Mutating a nanobody against a bacterial BrnT family toxin

Target, a BrnT family toxin: MDFEWDADKAARNLRKHGVAFEDAARVFLDSGRIESYDGRSDYGEDRWATIGQVYATVLYVVYTVRHEDTTRIISARKALHHEQTQYREANA

Starting nanobody, numbered sequentially along the chain: EVQLVESGGGLVQAGGFLRLSCELRGSTSSTAPIAWFRQAPGKEREFVAGMGKLPFYSEFVKGRFTISRDNAKSTVYLQMSSLKPEDTAIYFCARPRPGSPTLGRNTMEYWGRGTQVTVSS

A model of the two together, with the target as the first chain:
Amino acid sequence: MDFEWDADKAARNLRKHGVAFEDAARVFLDSGRIESYDGRSDYGEDRWATIGQVYATVLYVVYTVRHEDTTRIISARKALHHEQTQYREANA
Amino acid sequence: EVQLVESGGGLVQAGGFLRLSCELRGSTSSTAPIAWFRQAPGKEREFVAGMGKLPFYSEFVKGRFTISRDNAKSTVYLQMSSLKPEDTAIYFCARPRPGSPTLGRNTMEYWGRGTQVTVSS
Repeated sequence: MDFEWDADKAARNLRKHGVAFEDAARVFLDSGRIESYDGRSDYGEDRWATIGQVYATVLYVVYTVRHEDTTRIISARKALHHEQTQYREANA
Repeated sequence: EVQLVESGGGLVQAGGFLRLSCELRGSTSSTAPIAWFRQAPGKEREFVAGMGKLPFYSEFVKGRFTISRDNAKSTVYLQMSSLKPEDTAIYFCARPRPGSPTLGRNTMEYWGRGTQVTVSS
């Protein structure tokens, strides 16, 4: 699985949210993660979200699929309380 | 050889209901993610609903459509209620290629032939 991202967005995301996109990419290794649909961009590109655990932290990661196998990370942050609850209940 | 077989489409009045089925054949994985897409004439296929760990929906159908899975039958269902004329489309179920964990349109390797849903006013 190949990942990509805009380097400037990754740097801003790390400063704002404390989450490196390299670590966010690990969310896709979590077999217990929850998928959701985040919407469609003005350019017609579907945006997806996933809630999953990386190390000891549950993350909310927004991504698109640019090529058949390339996942573009758009943003990543720590999951909000209700999102963490959703994750735990799905994995109970 | 993996095959997806949709059924349950048809003509229905606005406000009505239909239940679509997607049977997975040739695969032993009953937990594989499945998504429904739809395509109206002249438009791109658009996401409707998916079943990964939990169900998830596009905003256009949230509250009206329910996706569910029967692992024993290797079948995913799309229960459609409060149907509107704008829901008229060919509905496809799709499955991502192995090793691709996302349900994006571009990661779908297996597609059914589709089932027509027509909602009259």

All structures and binding outcomes here are computed predictions, not measurements.

1. What does S58I do in the nanobody's CDR2? It is predicted to be damaging. S58 rests against target Y37, and with isoleucine the complex cannot be modelled reliably, so the cause is unclear. The starting design remains the parent sequence, meaning the best design so far.

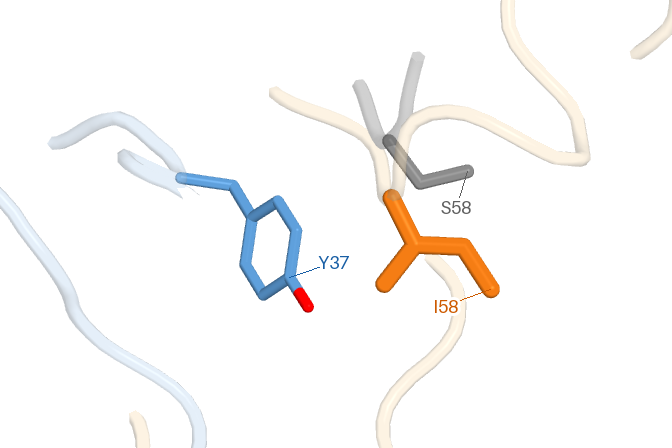
S58I beside target Y37, with the old side chain gray, the new one orange and target residues blue. Here and below, any dashes link polar atoms that lie close in one sampled model; the text goes by what most predictions agree on, which may be fewer bonds.

2. What if S58I comes with F56T in CDR2 and L103F in CDR3? The modelled interface improves, and all three mutations enter the parent sequence. T56 gives up phenylalanine's contact with target W48 but hydrogen-bonds to the backbone of target E35. F103 lies against W48, which leucine only grazed, and I58 meets target Y37. The backbone hydrogen bond to target R33 passes from binder P101 to S100, and P101 gains target Y63 and T71, while binder T102 and N106 loosen from target V65. No single mutation can take the credit.

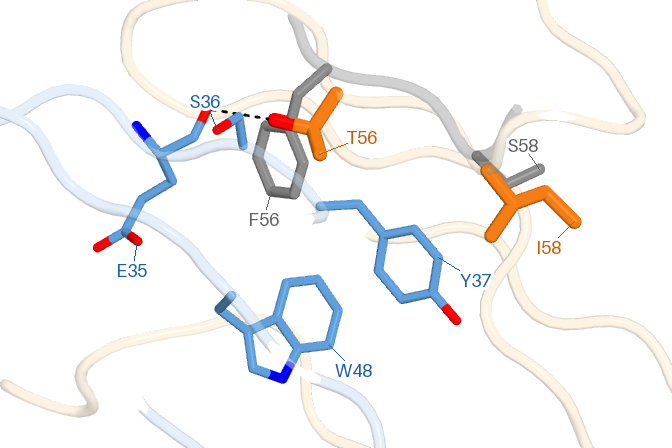
F56T and S58I with target E35, S36, Y37 and W48.

3. How does P101L fare in CDR3? Predicted binding is far weaker. P101 nestles among target M1, F28, Y63 and T71, whereas the leucine variant has no dependable placement. This largely nonpolar pocket probably suits a compact ring that also restrains the loop.

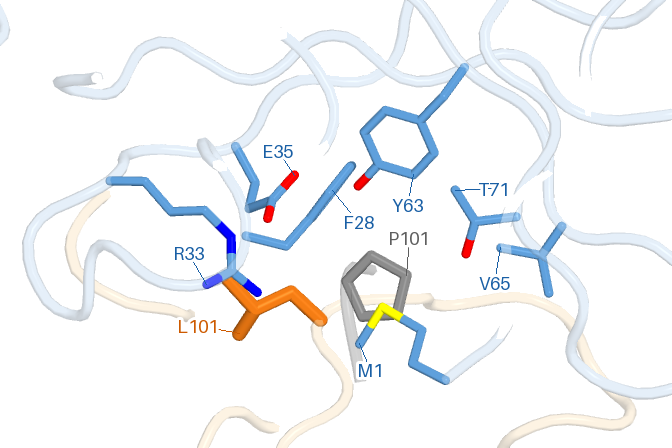
P101L overlaid on the parent's pose, near target M1, F28, Y63 and T71.

4. What follows from L54V and Y57A in CDR2 plus R97Y in CDR3? The variant is far inferior by the score, and its binding geometry is uncertain. In the parent sequence, L54 contacts target I34, Q86 and A90, Y57 brushes target Y37, and R97 forms a salt bridge with target D69. Reduced packing or the lost charge could be responsible, but this round cannot separate them.

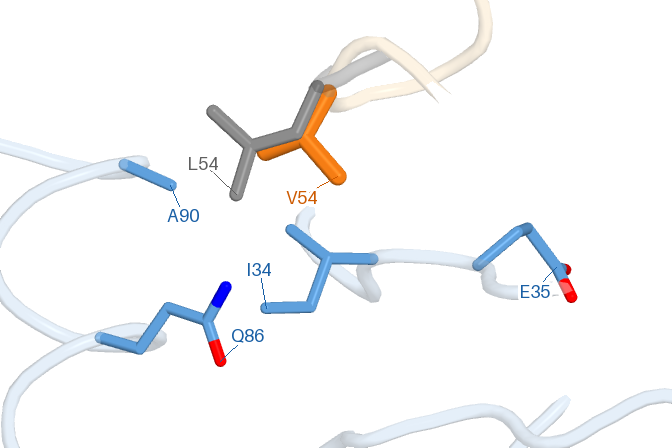
L54V overlaid on the parent's pose, with target I34, E35, Q86 and A90.

5. What about Y57W alone? It is predicted to be severely damaging, and no convincing complex emerges. Binder Y57 hardly reaches target Y37, so its target contacts do not explain the loss.

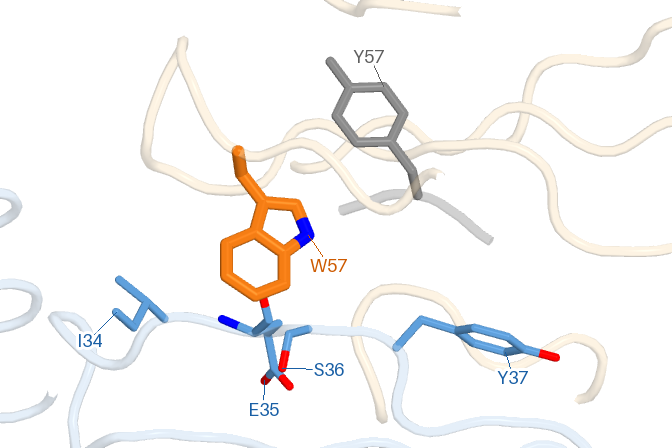
Y57W overlaid on the parent's pose, with target I34, E35, S36 and Y37.

6. How does N106L in CDR3 compare? It is superior by the score and joins the parent sequence. Like asparagine, leucine only skims the target loop around V65, R66 and H67. Meanwhile, binder T56 moves its hydrogen bond from the backbone of target E35 to that of Y37, against which it stops packing. A nonpolar side chain may suit the surroundings of V65, though the contacts give no clear reason.

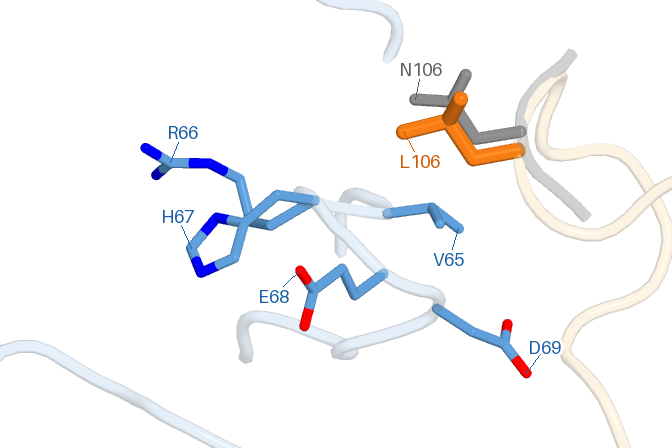
N106L along target V65, R66, H67, E68 and D69.

7. What happens when CDR3 takes R97K, F103Y and G104L together? The modelled interface deteriorates sharply, leaving no trustworthy arrangement. Beforehand, R97 pairs with target D69, F103 lies against target E35 and W48, and G104 lightly touches target W48 and V65. Lysine has less reach, tyrosine adds a hydroxyl and leucine adds bulk, any of which might disturb the fit.

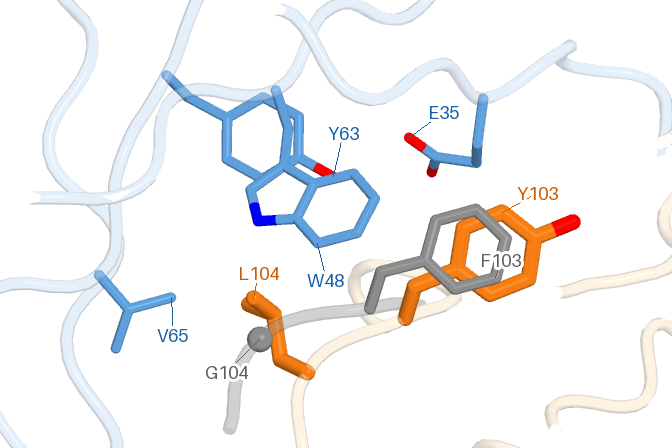
F103Y and G104L with target E35, W48, Y63 and V65.

8. What is the effect of combining T56F, F103I and L106D? Predicted binding is much weaker, and the nanobody cannot be placed with confidence. Phenylalanine lacks the hydroxyl that T56 offers to the backbone of target Y37, isoleucine removes the ring facing target W48, and aspartate brings negative charge near target E68. Each is a plausible cost.

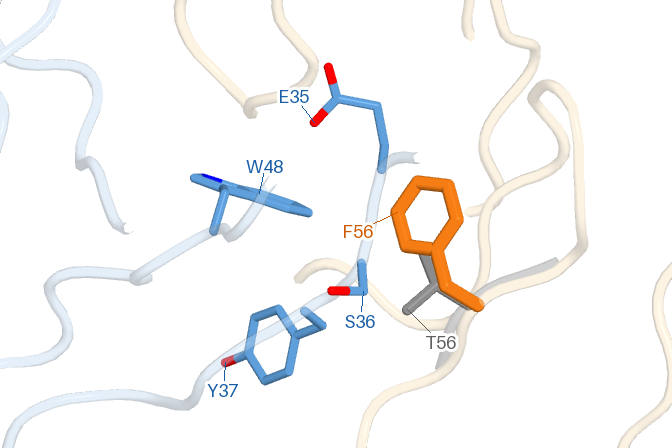
T56F with target E35, S36, Y37 and W48.

9. Where does F103Q leave the design? It is predicted to be tolerated, scoring about level with the parent sequence, which keeps F103. Glutamine preserves the packing against target W48 and adds hydrogen bonds to target E35 and Y63. Other contacts come and go, and losses such as binder T56's bond to target Y37 may offset the gains.

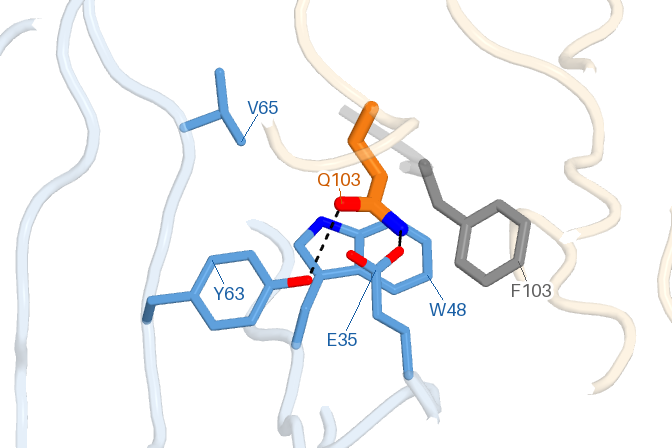
F103Q with target E35, W48, Y63 and V65.

10. How does the design respond to P101I? It becomes far inferior by the score, with no reliable bound structure. Proline here touches target M1, F28, Y63, V65 and T71. Since leucine also fares badly, hydrophobicity alone seems unable to replace proline's shape and rigidity.

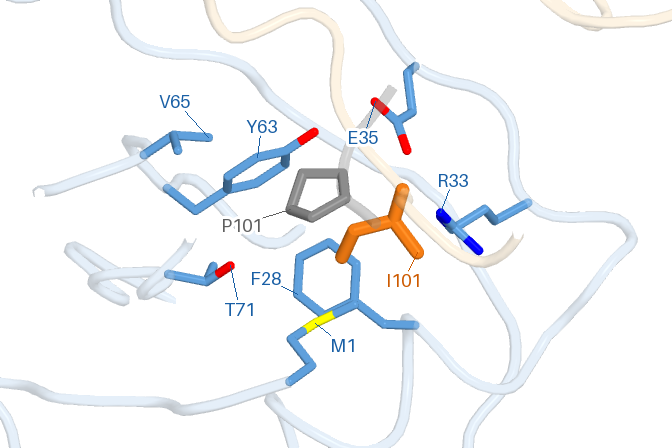
P101I overlaid on the parent's pose, near target M1, F28, Y63, V65 and T71.

11. What does F103I do by itself? It is predicted to be highly damaging, enough that it could account for round 8. F103 packs against target E35 and W48, while the variant's contacts cannot be established. Leucine, phenylalanine and glutamine are all accommodated here, which suggests that isoleucine's branch next to the backbone fits poorly.

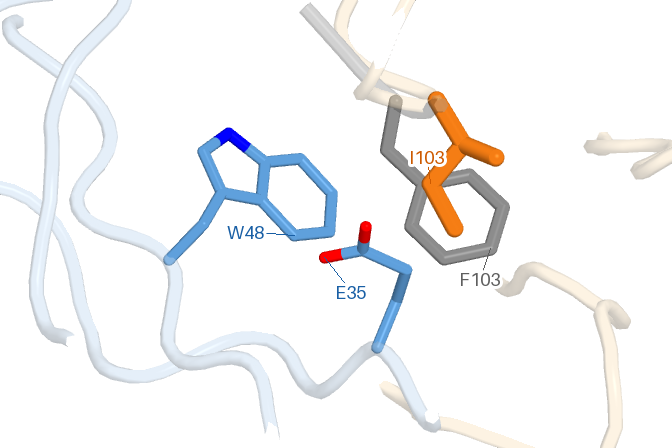
F103I with target E35 and W48.

12. What comes of L54D in CDR2? The modelled interface deteriorates greatly, and no credible complex is found. Leucine covers target I34, Q86 and A90. Burying a short, charged side chain on this mostly nonpolar patch would probably cost both packing and hydration.

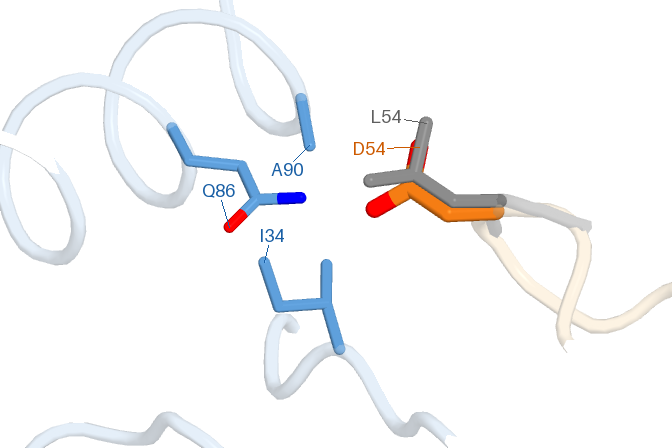
L54D overlaid on the parent's pose, with target I34, Q86 and A90.

13. Does I58L change anything? Yes, predicted binding is weaker. Both isomers lean on target Y37, so the contacts do not explain the difference, although isoleucine may fit the ring better in this background.

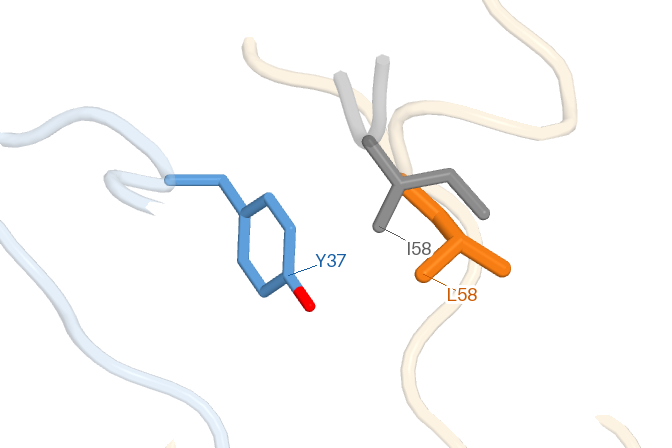
I58L beside target Y37.

14. How does T56S turn out? It is far inferior by the score. Serine keeps both the packing against target S36 and the hydrogen bond to the backbone of target Y37. The contacts thus leave the loss unexplained, though threonine's methyl group may help hold its hydroxyl in position.

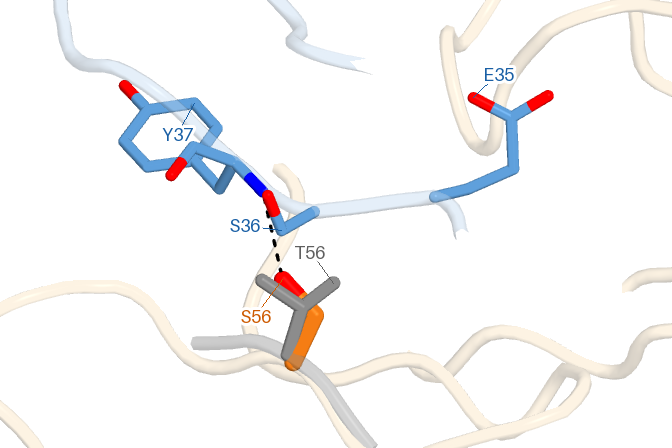
T56S with target E35, S36 and Y37.

15. What results from T107S in CDR3? Predicted binding is much weaker. Threonine sits against target V65, which serine scarcely reaches, and binder T102 also loses a hydrogen bond to target E35. The methyl group appears to supply nonpolar contact that may steady the loop.

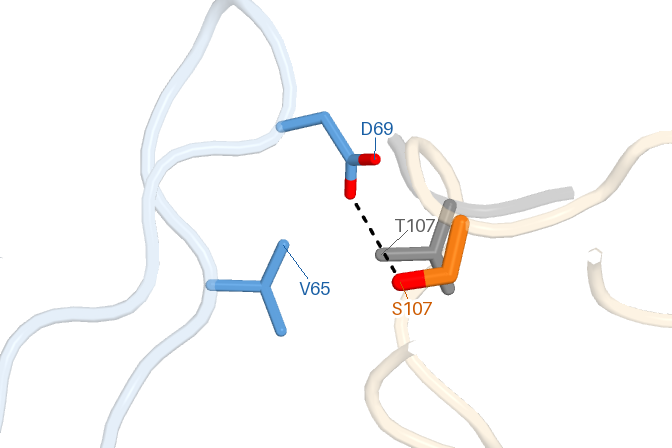
T107S with target V65 and D69.

16. And T56G in CDR2? It is predicted to be very damaging, leaving the bound position uncertain. Glycine has no side chain to meet target S36 or bond to the backbone of target Y37, and it may also loosen the loop.

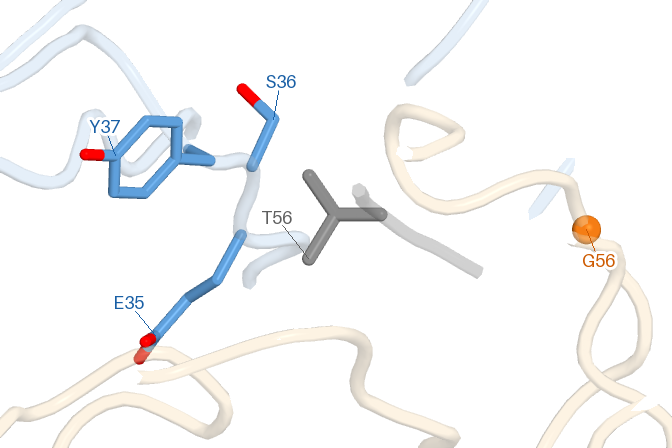
T56G overlaid on the parent's pose, with target E35, S36 and Y37.

17. What does G104P do in CDR3? The modelled interface improves, and the mutation is carried forward. Proline packs against target W48 and V65, which glycine only brushed. Binder L106 also settles against V65, while binder P101 loses target T71. The ring probably fills a small nonpolar space and stiffens the loop.

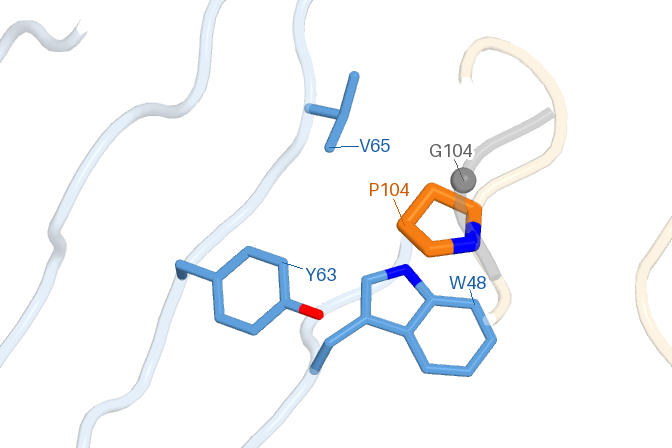
G104P with target W48, Y63 and V65.

18. How does P33N in CDR1 fare? It is far superior by the score and is kept. Neither residue makes lasting contact with the target, but binder K53 gains a hydrogen bond to target N91, while binder P101 loses target V65. The benefit is presumably indirect, perhaps through a shift in the neighboring loops.

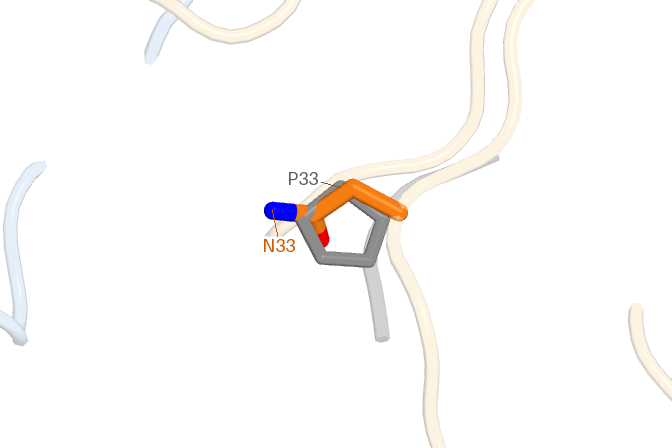
P33N, with no target residue close enough to be drawn.

The best design carries P33N, F56T, S58I, L103F, G104P and N106L. Its complex is confidently modelled, and its predicted binding is far stronger than at the start.

Final sequence: EVQLVESGGGLVQAGGFLRLSCELRGSTSSTANIAWFRQAPGKEREFVAGMGKLPTYIEFVKGRFTISRDNAKSTVYLQMSSLKPEDTAIYFCARPRPGSPTFPRLTMEYWGRGTQVTVSS

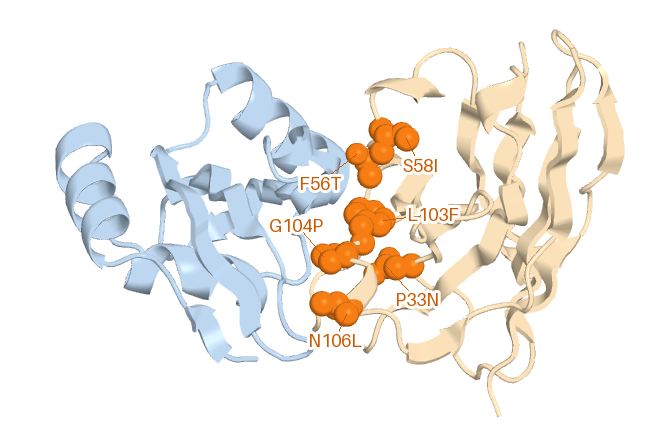
The whole final complex, with the target pale blue, the binder pale orange and side chains that differ from the start as orange spheres.

The predictions favor a binder that covers the target strand from I34 to Y37 with CDR2 and the nonpolar surface around F28, W48, Y63 and V65 with CDR3. In CDR2, that means nonpolar L54 against target I34 and T56 bonding to the backbone of target Y37. Binder I58 and framework F47 also rest on Y37, although isoleucine is favored only in the company of other mutations.

In CDR3, the models favor P101 against target M1, F28 and Y63, flanked by hydrogen bonds from binder S100 and T102 to target R33 and E35. Position 103 takes phenylalanine or glutamine against target W48, while binder P104, L106 and T107 gather around target V65. Away from the contact surface, asparagine is preferred to proline at binder position 33.

The predictions argue against aspartate at binder position 54, serine or glycine at 56, tryptophan at 57, leucine at 58, leucine or isoleucine at 101, isoleucine at 103 and serine at 107. Several of these are conservative swaps, so exact side-chain shape appears to matter as much as chemical class.